Nanobody substitutions against the ribosomal processing cysteine protease Prp

A phenylalanine on a strand near the end of the target chain is the most distinctive residue of this site, which also takes in neighboring strands, loops and a helical face. The target is the ribosomal processing cysteine protease Prp from Eubacteriales, and the binder is a 112-residue nanobody. All structures are modeled, and every statement about binding is a prediction drawn from the modeled interface, not a measurement.

Target sequence: MINVIIRKDKNGNYSDFSVSGHAGFAQAVNSDKDLVCASVSVLVINTINALEKLTDIGMKVDSDEKKGVIECKFSDIPNESEKVLVDAMVLGISSIESEYGTRFCRLRFEEV

Starting nanobody: EVQLVESGGGLVQAGGSLRLSCVASGITISNSLLAWYRQPPGNERDWVATILKSSTKYADSVKGRFTVSRDNAKNTLYLQMNSLEPEDTATYYCWDNFRTIWGQGTLVTVSS

Predicted complex (target, then binder):
Amino acid sequence: MINVIIRKDKNGNYSDFSVSGHAGFAQAVNSDKDLVCASVSVLVINTINALEKLTDIGMKVDSDEKKGVIECKFSDIPNESEKVLVDAMVLGISSIESEYGTRFCRLRFEEV
Amino acid sequence: EVQLVESGGGLVQAGGSLRLSCVASGITISNSLLAWYRQPPGNERDWVATILKSSTKYADSVKGRFTVSRDNAKNTLYLQMNSLEPEDTATYYCWDNFRTIWGQGTLVTVSS
Repeated sequence: MINVIIRKDKNGNYSDFSVSGHAGFAQAVNSDKDLVCASVSVLVINTINALEKLTDIGMKVDSDEKKGVIECKFSDIPNESEKVLVDAMVLGISSIESEYGTRFCRLRFEEV
Repeated sequence: EVQLVESGGGLVQAGGSLRLSCVASGITISNSLLAWYRQPPGNERDWVATILKSSTKYADSVKGRFTVSRDNAKNTLYLQMNSLEPEDTATYYCWDNFRTIWGQGTLVTVSS
């Protein structure tokens, strides 16, 4: 199961997000888990890359491939363009959760 | 035009219940990241609850007393507030994250 946590401040601005879970449980017969993990990973990595390459937001990205954890923390309040990029990631992950069920992907929100 | 319009606020005695509504027009809210916030008199706006699809999250101060829900057929977000306390007195706002729009607010006053 992939867990995605989106953290927001009191005004609704994105503060950080984290992605964790079992990304390497792969058997040829159980390809749905691999498909969900790959889909979430592409969304998250593309979003981080887009923020880094297309915007000037201050952010810190920490990853641990062995634990399957990616964390991204913003040092600035995202502007409109940066917010739209994160919104797109959240929308995509929400769609994956709906399509495959919460047994494979779970999206949660927290206040910081 | 895109609008969020809150209603259902009013004066209620401690221990009472209210149900707030937020009717959306010009957009479909079924896939949006929606939230309730409240602003107590003279204080900062505080997060209350968030909903995306069937996933919900609550501030600790309201957990177990408040329930956020959505009626897609009526394009309406709800906040059921039970066991109200004077500390719940605030102007309540609905928020659509993806569209970056606030409602106008509805005042809730809880008397002791």

Residues are numbered sequentially along each chain, not by an antibody scheme. The starting nanobody has no reliably modeled position on the target. Each design is built on the best design so far and compared with it.

1. With threonine in place of Ser54 and serine in place of Lys57, both in the binder's CDR2, predicted affinity increases greatly. The nanobody now settles on the target. Ser57 packs against the target's Phe109 and hydrogen bonds to its backbone, while Thr54 makes no consistent contact. A short polar side chain plausibly suits a close approach to the strand, though neither substitution is tested alone. Both are carried forward.

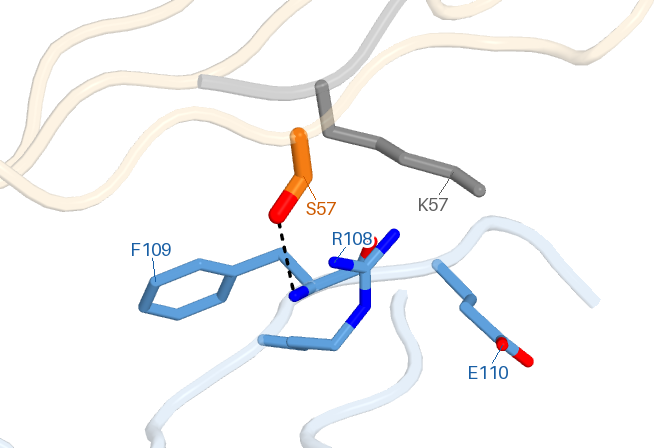
Serine in place of Lys57 near target Arg108, Phe109 and Glu110, with the old side chain gray, the new one orange and the target's residues blue. The close-ups each come from a single predicted structure, whose polar contacts are dashed; the discussion ignores those that don't recur across predictions.

2. Histidine in place of Phe98, in CDR3, decreases predicted affinity sharply. The phenylalanine lies against Asp87 and Leu91 on the target's helix, and with histidine the model finds no dependable binding position. A smaller, more polar ring is probably a poor partner for the leucine.

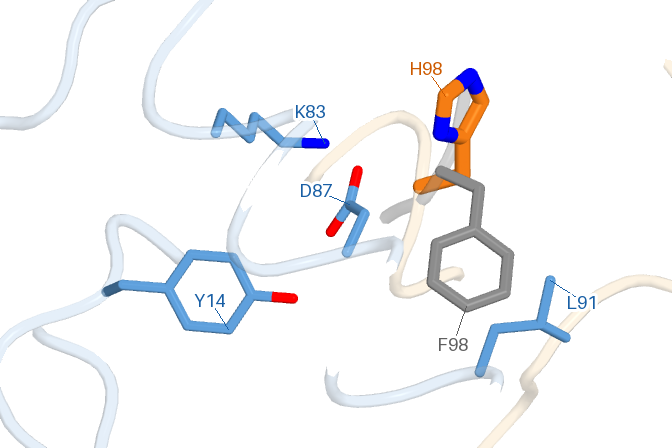
Histidine in place of Phe98, with target Tyr14, Lys83, Asp87 and Leu91.

3. Valine in place of Phe98 also brings a large decrease in predicted affinity. The complex again becomes uncertain, so hydrophobic character alone seems insufficient. Covering target Asp87 and Leu91 may take the reach and flat face of a phenyl ring. Phe98 stays.

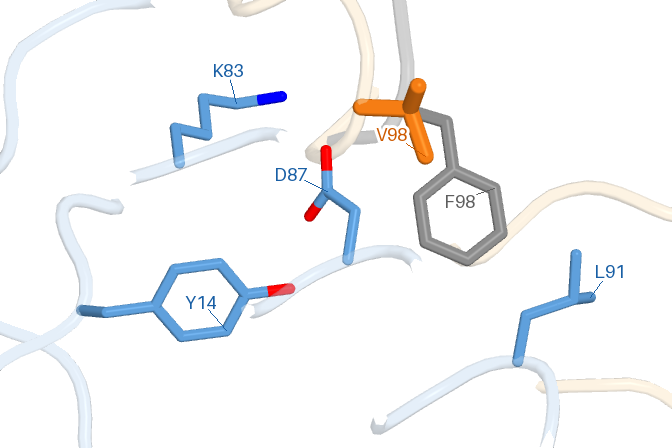
Valine in place of Phe98, laid onto the earlier pose, with target Tyr14, Lys83, Asp87 and Leu91.

4. With valine in place of Leu33, in CDR1, predicted affinity decreases steeply. Leucine packs against the target's Phe109, whereas the valine variant has no settled placement. Valine is shorter and branches next to the backbone, so it may fall short of the ring.

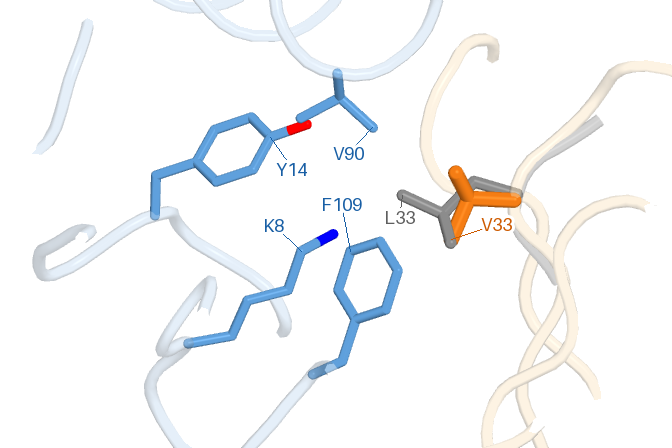
Valine in place of Leu33, with target Lys8, Tyr14, Val90 and Phe109.

5. Glycine in place of Lys53, in CDR2, increases predicted affinity. The lysine only grazes the target's Ser94, Ser95 and Ser98, and glycine keeps a faint contact with Ser94. No new contact at this position explains the gain, but shedding a long charged side chain with no partner may let the loop sit more comfortably. This becomes the best design so far.

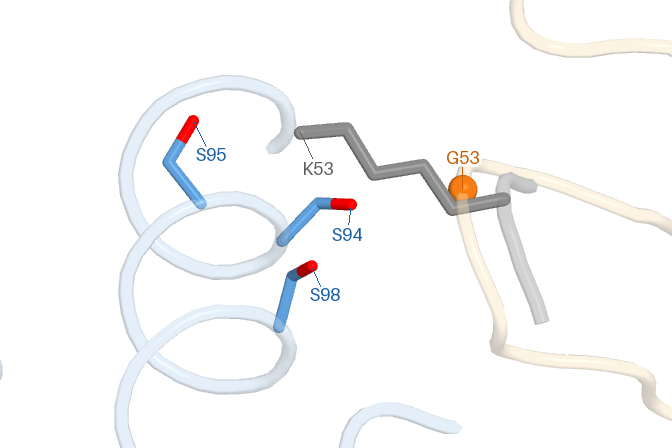
Glycine in place of Lys53, with target Ser94, Ser95 and Ser98.

6. Arginine in place of Leu33 together with valine in place of Phe98 decreases predicted affinity greatly. No reliable complex remains. The original residues pack on target Phe109 and on Asp87 and Leu91, respectively, and Phe98 by now also makes a backbone hydrogen bond to target Lys83. Valine was already damaging alone, so this says little about arginine.

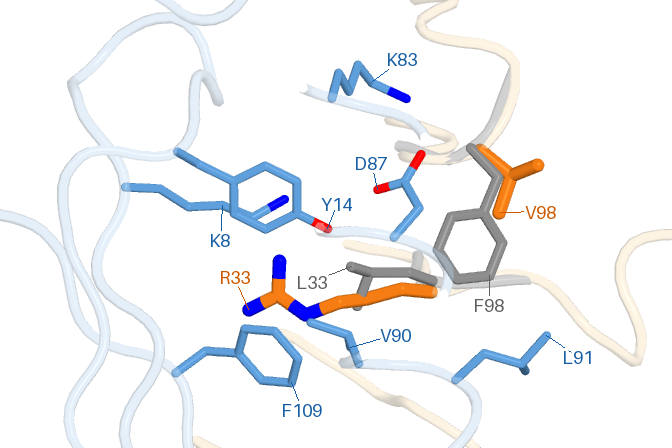
Arginine in place of Leu33 and valine in place of Phe98, laid onto the earlier pose, with target residues including Lys83, Asp87, Leu91 and Phe109.

7. For methionine in place of Thr54 and threonine in place of Asn97, the result is a large decrease in predicted affinity. The model cannot place this variant with confidence. Thr54 only brushes target Glu97 and Ser98, but Asn97, in CDR3, hydrogen bonds to target Lys8, Tyr14 and Asp87 and, through the backbone, to Lys83. Disturbing that network is a plausible cause, although methionine may contribute.

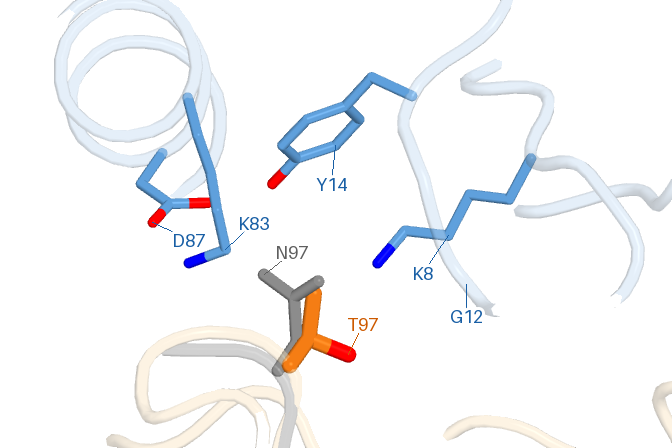
Threonine in place of Asn97, laid onto the earlier pose, with target Lys8, Tyr14, Lys83 and Asp87.

8. Predicted affinity decreases sharply with alanine in place of Thr50, in CDR2, and methionine in place of Phe98. Thr50 packs on the target's Phe109 and Phe98 on its helix, and with both changed the pose becomes doubtful. Alanine offers less surface and methionine lacks a rigid ring, so either could be responsible.

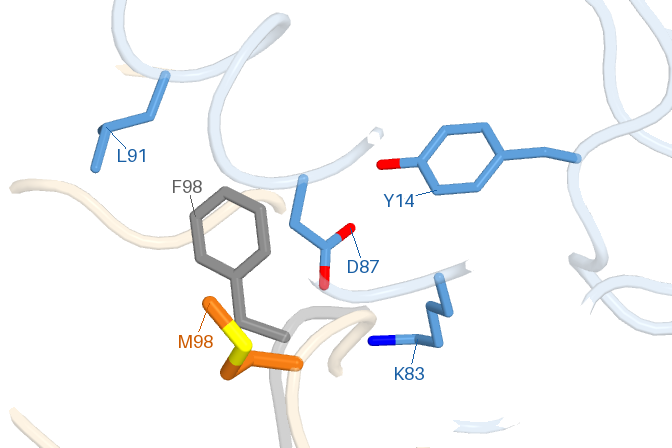
Methionine in place of Phe98, laid onto the earlier pose, with target Tyr14, Lys83, Asp87 and Leu91.

9. Tryptophan in place of Leu33 with glutamate in place of Asn97 leaves predicted affinity about the same. Tryptophan extends beyond target Phe109 to Lys8, Tyr14 and Val90, while the binder's framework residue Trp47 loses its packing on Phe109. The glutamate trades asparagine's side-chain hydrogen bonds for salt bridges to target Lys8 and Lys83. Gains and losses may cancel, and neither substitution is kept.

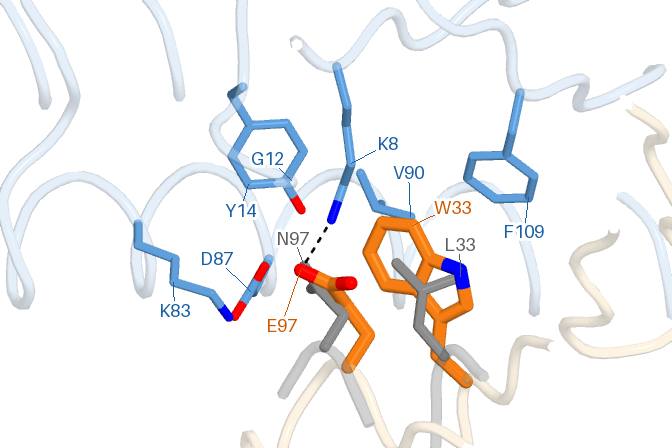
Glutamate in place of Asn97 and tryptophan in place of Leu33, with target Lys8, Tyr14, Lys83, Asp87, Val90 and Phe109.

10. With aspartate in place of Asn97, predicted affinity increases. Aspartate has nearly the shape of asparagine but carries a negative charge, and it replaces the neutral side-chain hydrogen bonds with salt bridges to target Lys8 and Lys83. The backbone hydrogen bond to Lys83 survives. Attraction to the lysines apparently outweighs repulsion from the target's nearby Asp87. This is now the best design so far.

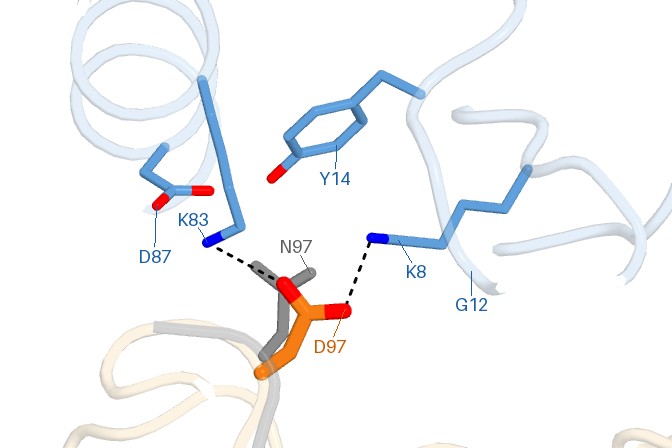
Aspartate in place of Asn97, with target Lys8, Tyr14, Lys83 and Asp87.

11. A large decrease in predicted affinity follows arginine in place of Leu33 and tyrosine in place of Ser57. Both original residues touch target Phe109, with Ser57 also hydrogen bonding to its backbone, and the variant has no dependable pose. Arginine may bring unwelcome charge to the ring, or tyrosine may crowd the strand; the pair cannot separate these explanations.

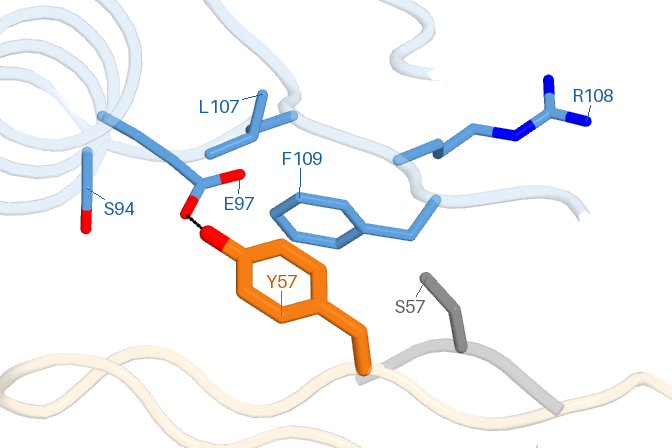
Tyrosine in place of Ser57, with target Ser94, Glu97, Leu107, Arg108 and Phe109.

12. Tyrosine in place of Asn31 and tryptophan in place of Leu33, both in CDR1, decrease predicted affinity greatly. Asn31 lightly touches target Leu91, while tyrosine finds no lasting contact. Tryptophan again spreads over target Lys8, Tyr14, Val90 and Phe109. Elsewhere, the binder's Phe98 regains a backbone hydrogen bond to target Lys83, but its Leu52 comes away from target Val90. The added bulk may shift the fit, though the contacts do not account for so large a loss.

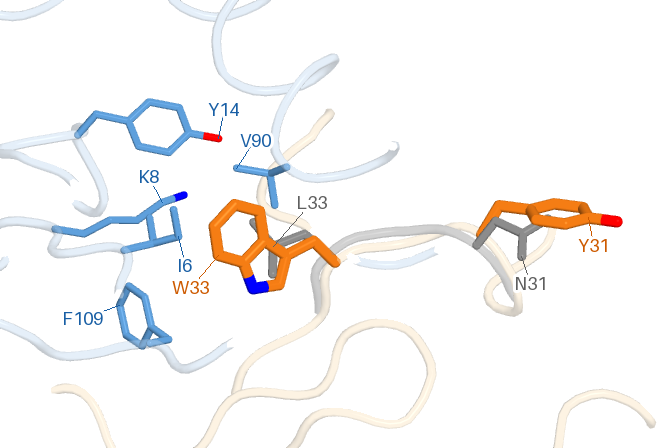
Tryptophan in place of Leu33 and tyrosine in place of Asn31, with target Ile6, Lys8, Tyr14, Val90 and Phe109.

13. With tyrosine in place of Leu52, in CDR2, and tyrosine in place of Asp97, predicted affinity decreases steeply. The nanobody no longer docks convincingly. Leu52 fits against target Val90, Ser94 and Phe109, where a larger ring may not have room, and tyrosine cannot supply Asp97's salt bridges to target Lys8 and Lys83. Either change could explain the loss.

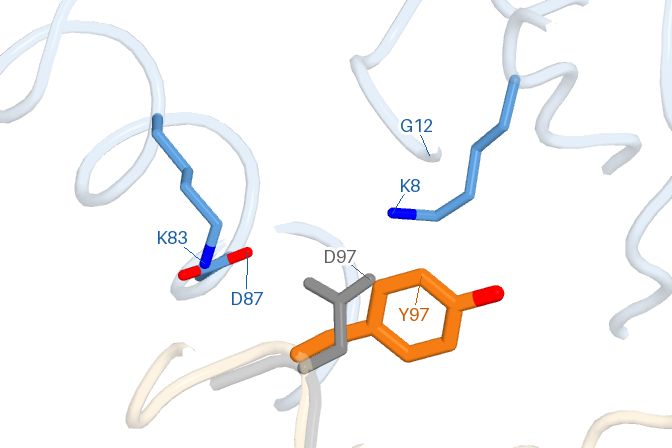
Tyrosine in place of Asp97, laid onto the earlier pose, with target Lys8, Gly12, Lys83 and Asp87.

14. Phenylalanine in place of Leu33 decreases predicted affinity. The ring keeps contact with target Phe109 and adds Lys8 and Val90. The binder's Trp47 gains a backbone hydrogen bond to target Glu111 and its Ser55 a hydrogen bond to target Glu97, but its Asp46 now sits near the like charge of Glu111. That repulsion, or a strained fit, may outweigh the extra contacts, so Leu33 stays.

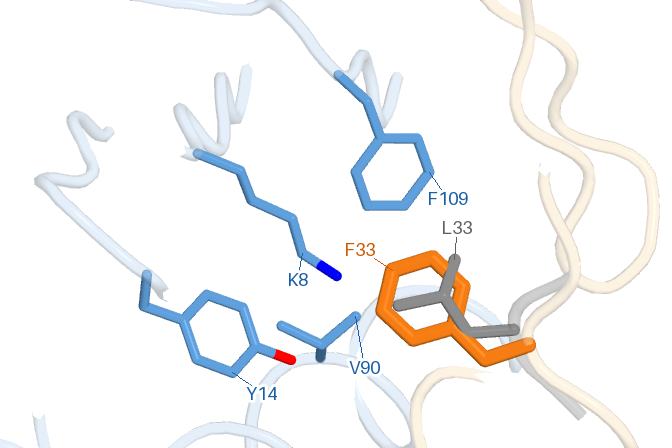
Phenylalanine in place of Leu33, with target Lys8, Tyr14, Val90 and Phe109.

15. Leucine in place of Asn31 plus leucine in place of Ser55, in CDR2, gives a large decrease in predicted affinity. The binding position becomes uncertain. Asn31 hardly meets target Leu91, whereas Ser55 rests against target Leu107 and hydrogen bonds to its backbone. Crowding at position 55 is a reasonable guess, but the substitution is not isolated.

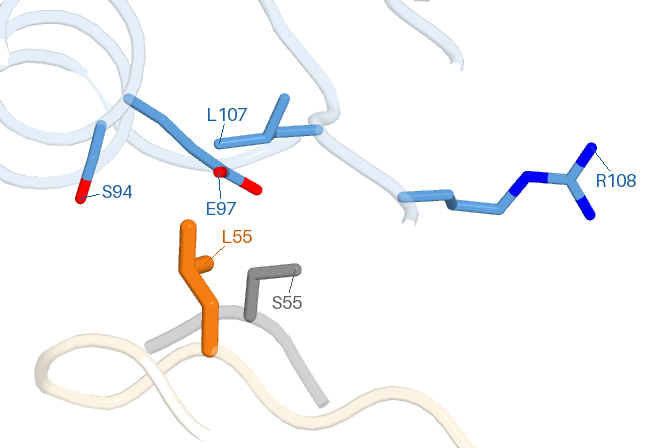
Leucine in place of Ser55, with target Ser94, Glu97, Leu107 and Arg108.

16. With glycine in place of Ser55, predicted affinity is essentially unchanged. The packing and hydrogen bond to target Leu107 give way to faint contacts with Glu97 and Arg108, and the binder's Thr54 loses a hydrogen bond to target Glu97. These interactions therefore seem dispensable, or glycine's flexibility makes up for them. Serine is retained.

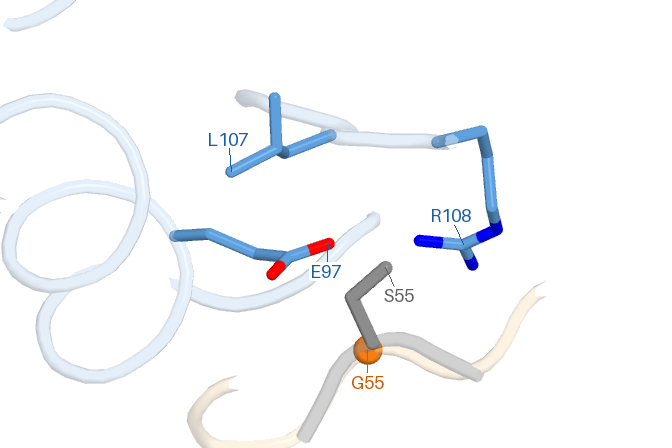
Glycine in place of Ser55, with target Glu97, Leu107 and Arg108.

17. Phenylalanine in place of Ser55 decreases predicted affinity sharply. The serine's contacts with target Leu107 go, along with any trustworthy pose. Since glycine gives up those same contacts at little cost, the likelier problem is bulk: there seems to be no room for a ring against this strand.

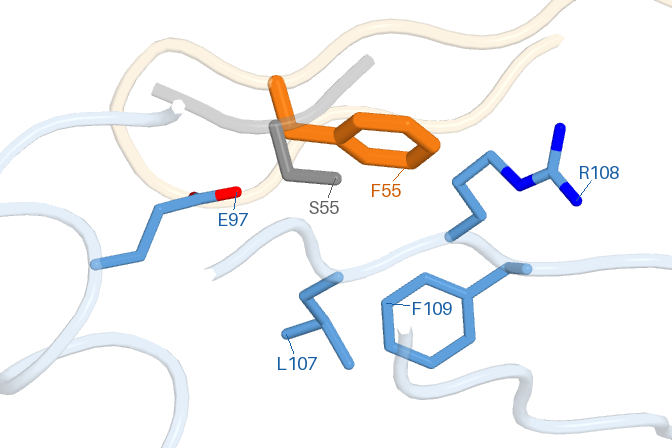
Phenylalanine in place of Ser55, with target Glu97, Leu107, Arg108 and Phe109.

18. With alanine in place of Thr100, in CDR3, predicted affinity decreases. Threonine only skims target Lys83, and alanine makes no persistent contact. So light a touch hardly explains the loss, and threonine may instead help shape the loop bearing Asp97 and Phe98. The substitution is not kept.

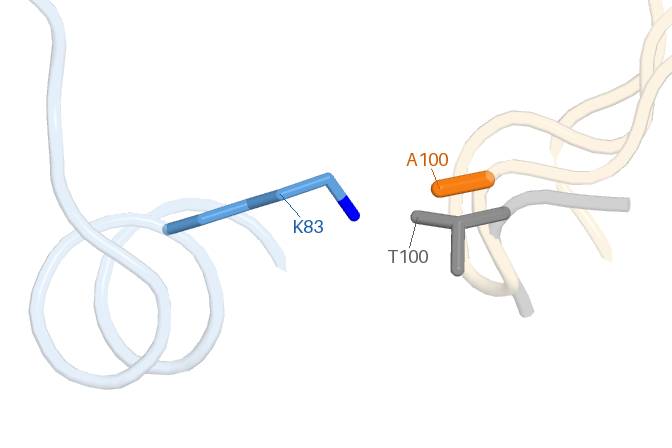
Alanine in place of Thr100, with target Lys83.

The best design overall is design 10, with glycine in place of Lys53, threonine in place of Ser54, serine in place of Lys57 and aspartate in place of Asn97. Its interface is modeled with confidence, and its predicted affinity is far higher than that of the starting nanobody.

Final nanobody: EVQLVESGGGLVQAGGSLRLSCVASGITISNSLLAWYRQPPGNERDWVATILGTSTSYADSVKGRFTVSRDNAKNTLYLQMNSLEPEDTATYYCWDDFRTIWGQGTLVTVSS

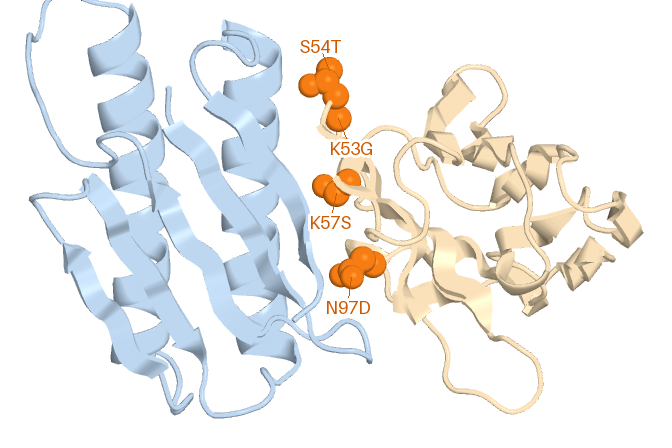
The whole final complex, with the target pale blue, the binder pale orange and the side chains that differ from the start as orange spheres.

The predictions favor a binder that surrounds the target's Phe109 with side chains of modest size: Leu33, Thr50, Leu52 and Ser57. On the helix, they favor Phe98 against target Asp87 and Leu91, next to an acidic residue, Asp97, that pairs with target Lys8 and Lys83. CDR2 does best with small residues, namely glycine at 53 and serine or glycine at 55, while Thr54 hydrogen bonds to target Glu97. The framework also takes part, with Asp46 forming a salt bridge to target Lys10 and Trp47 packing on target Glu110 and Glu111.

The predictions argue against replacing Phe98 with histidine or valine, putting bulk at position 55, or trimming Thr100 to alanine. At position 33, they favor leucine over both the shorter valine and the larger phenylalanine, which suggests that this target rewards a side chain that fits over one that simply touches more residues.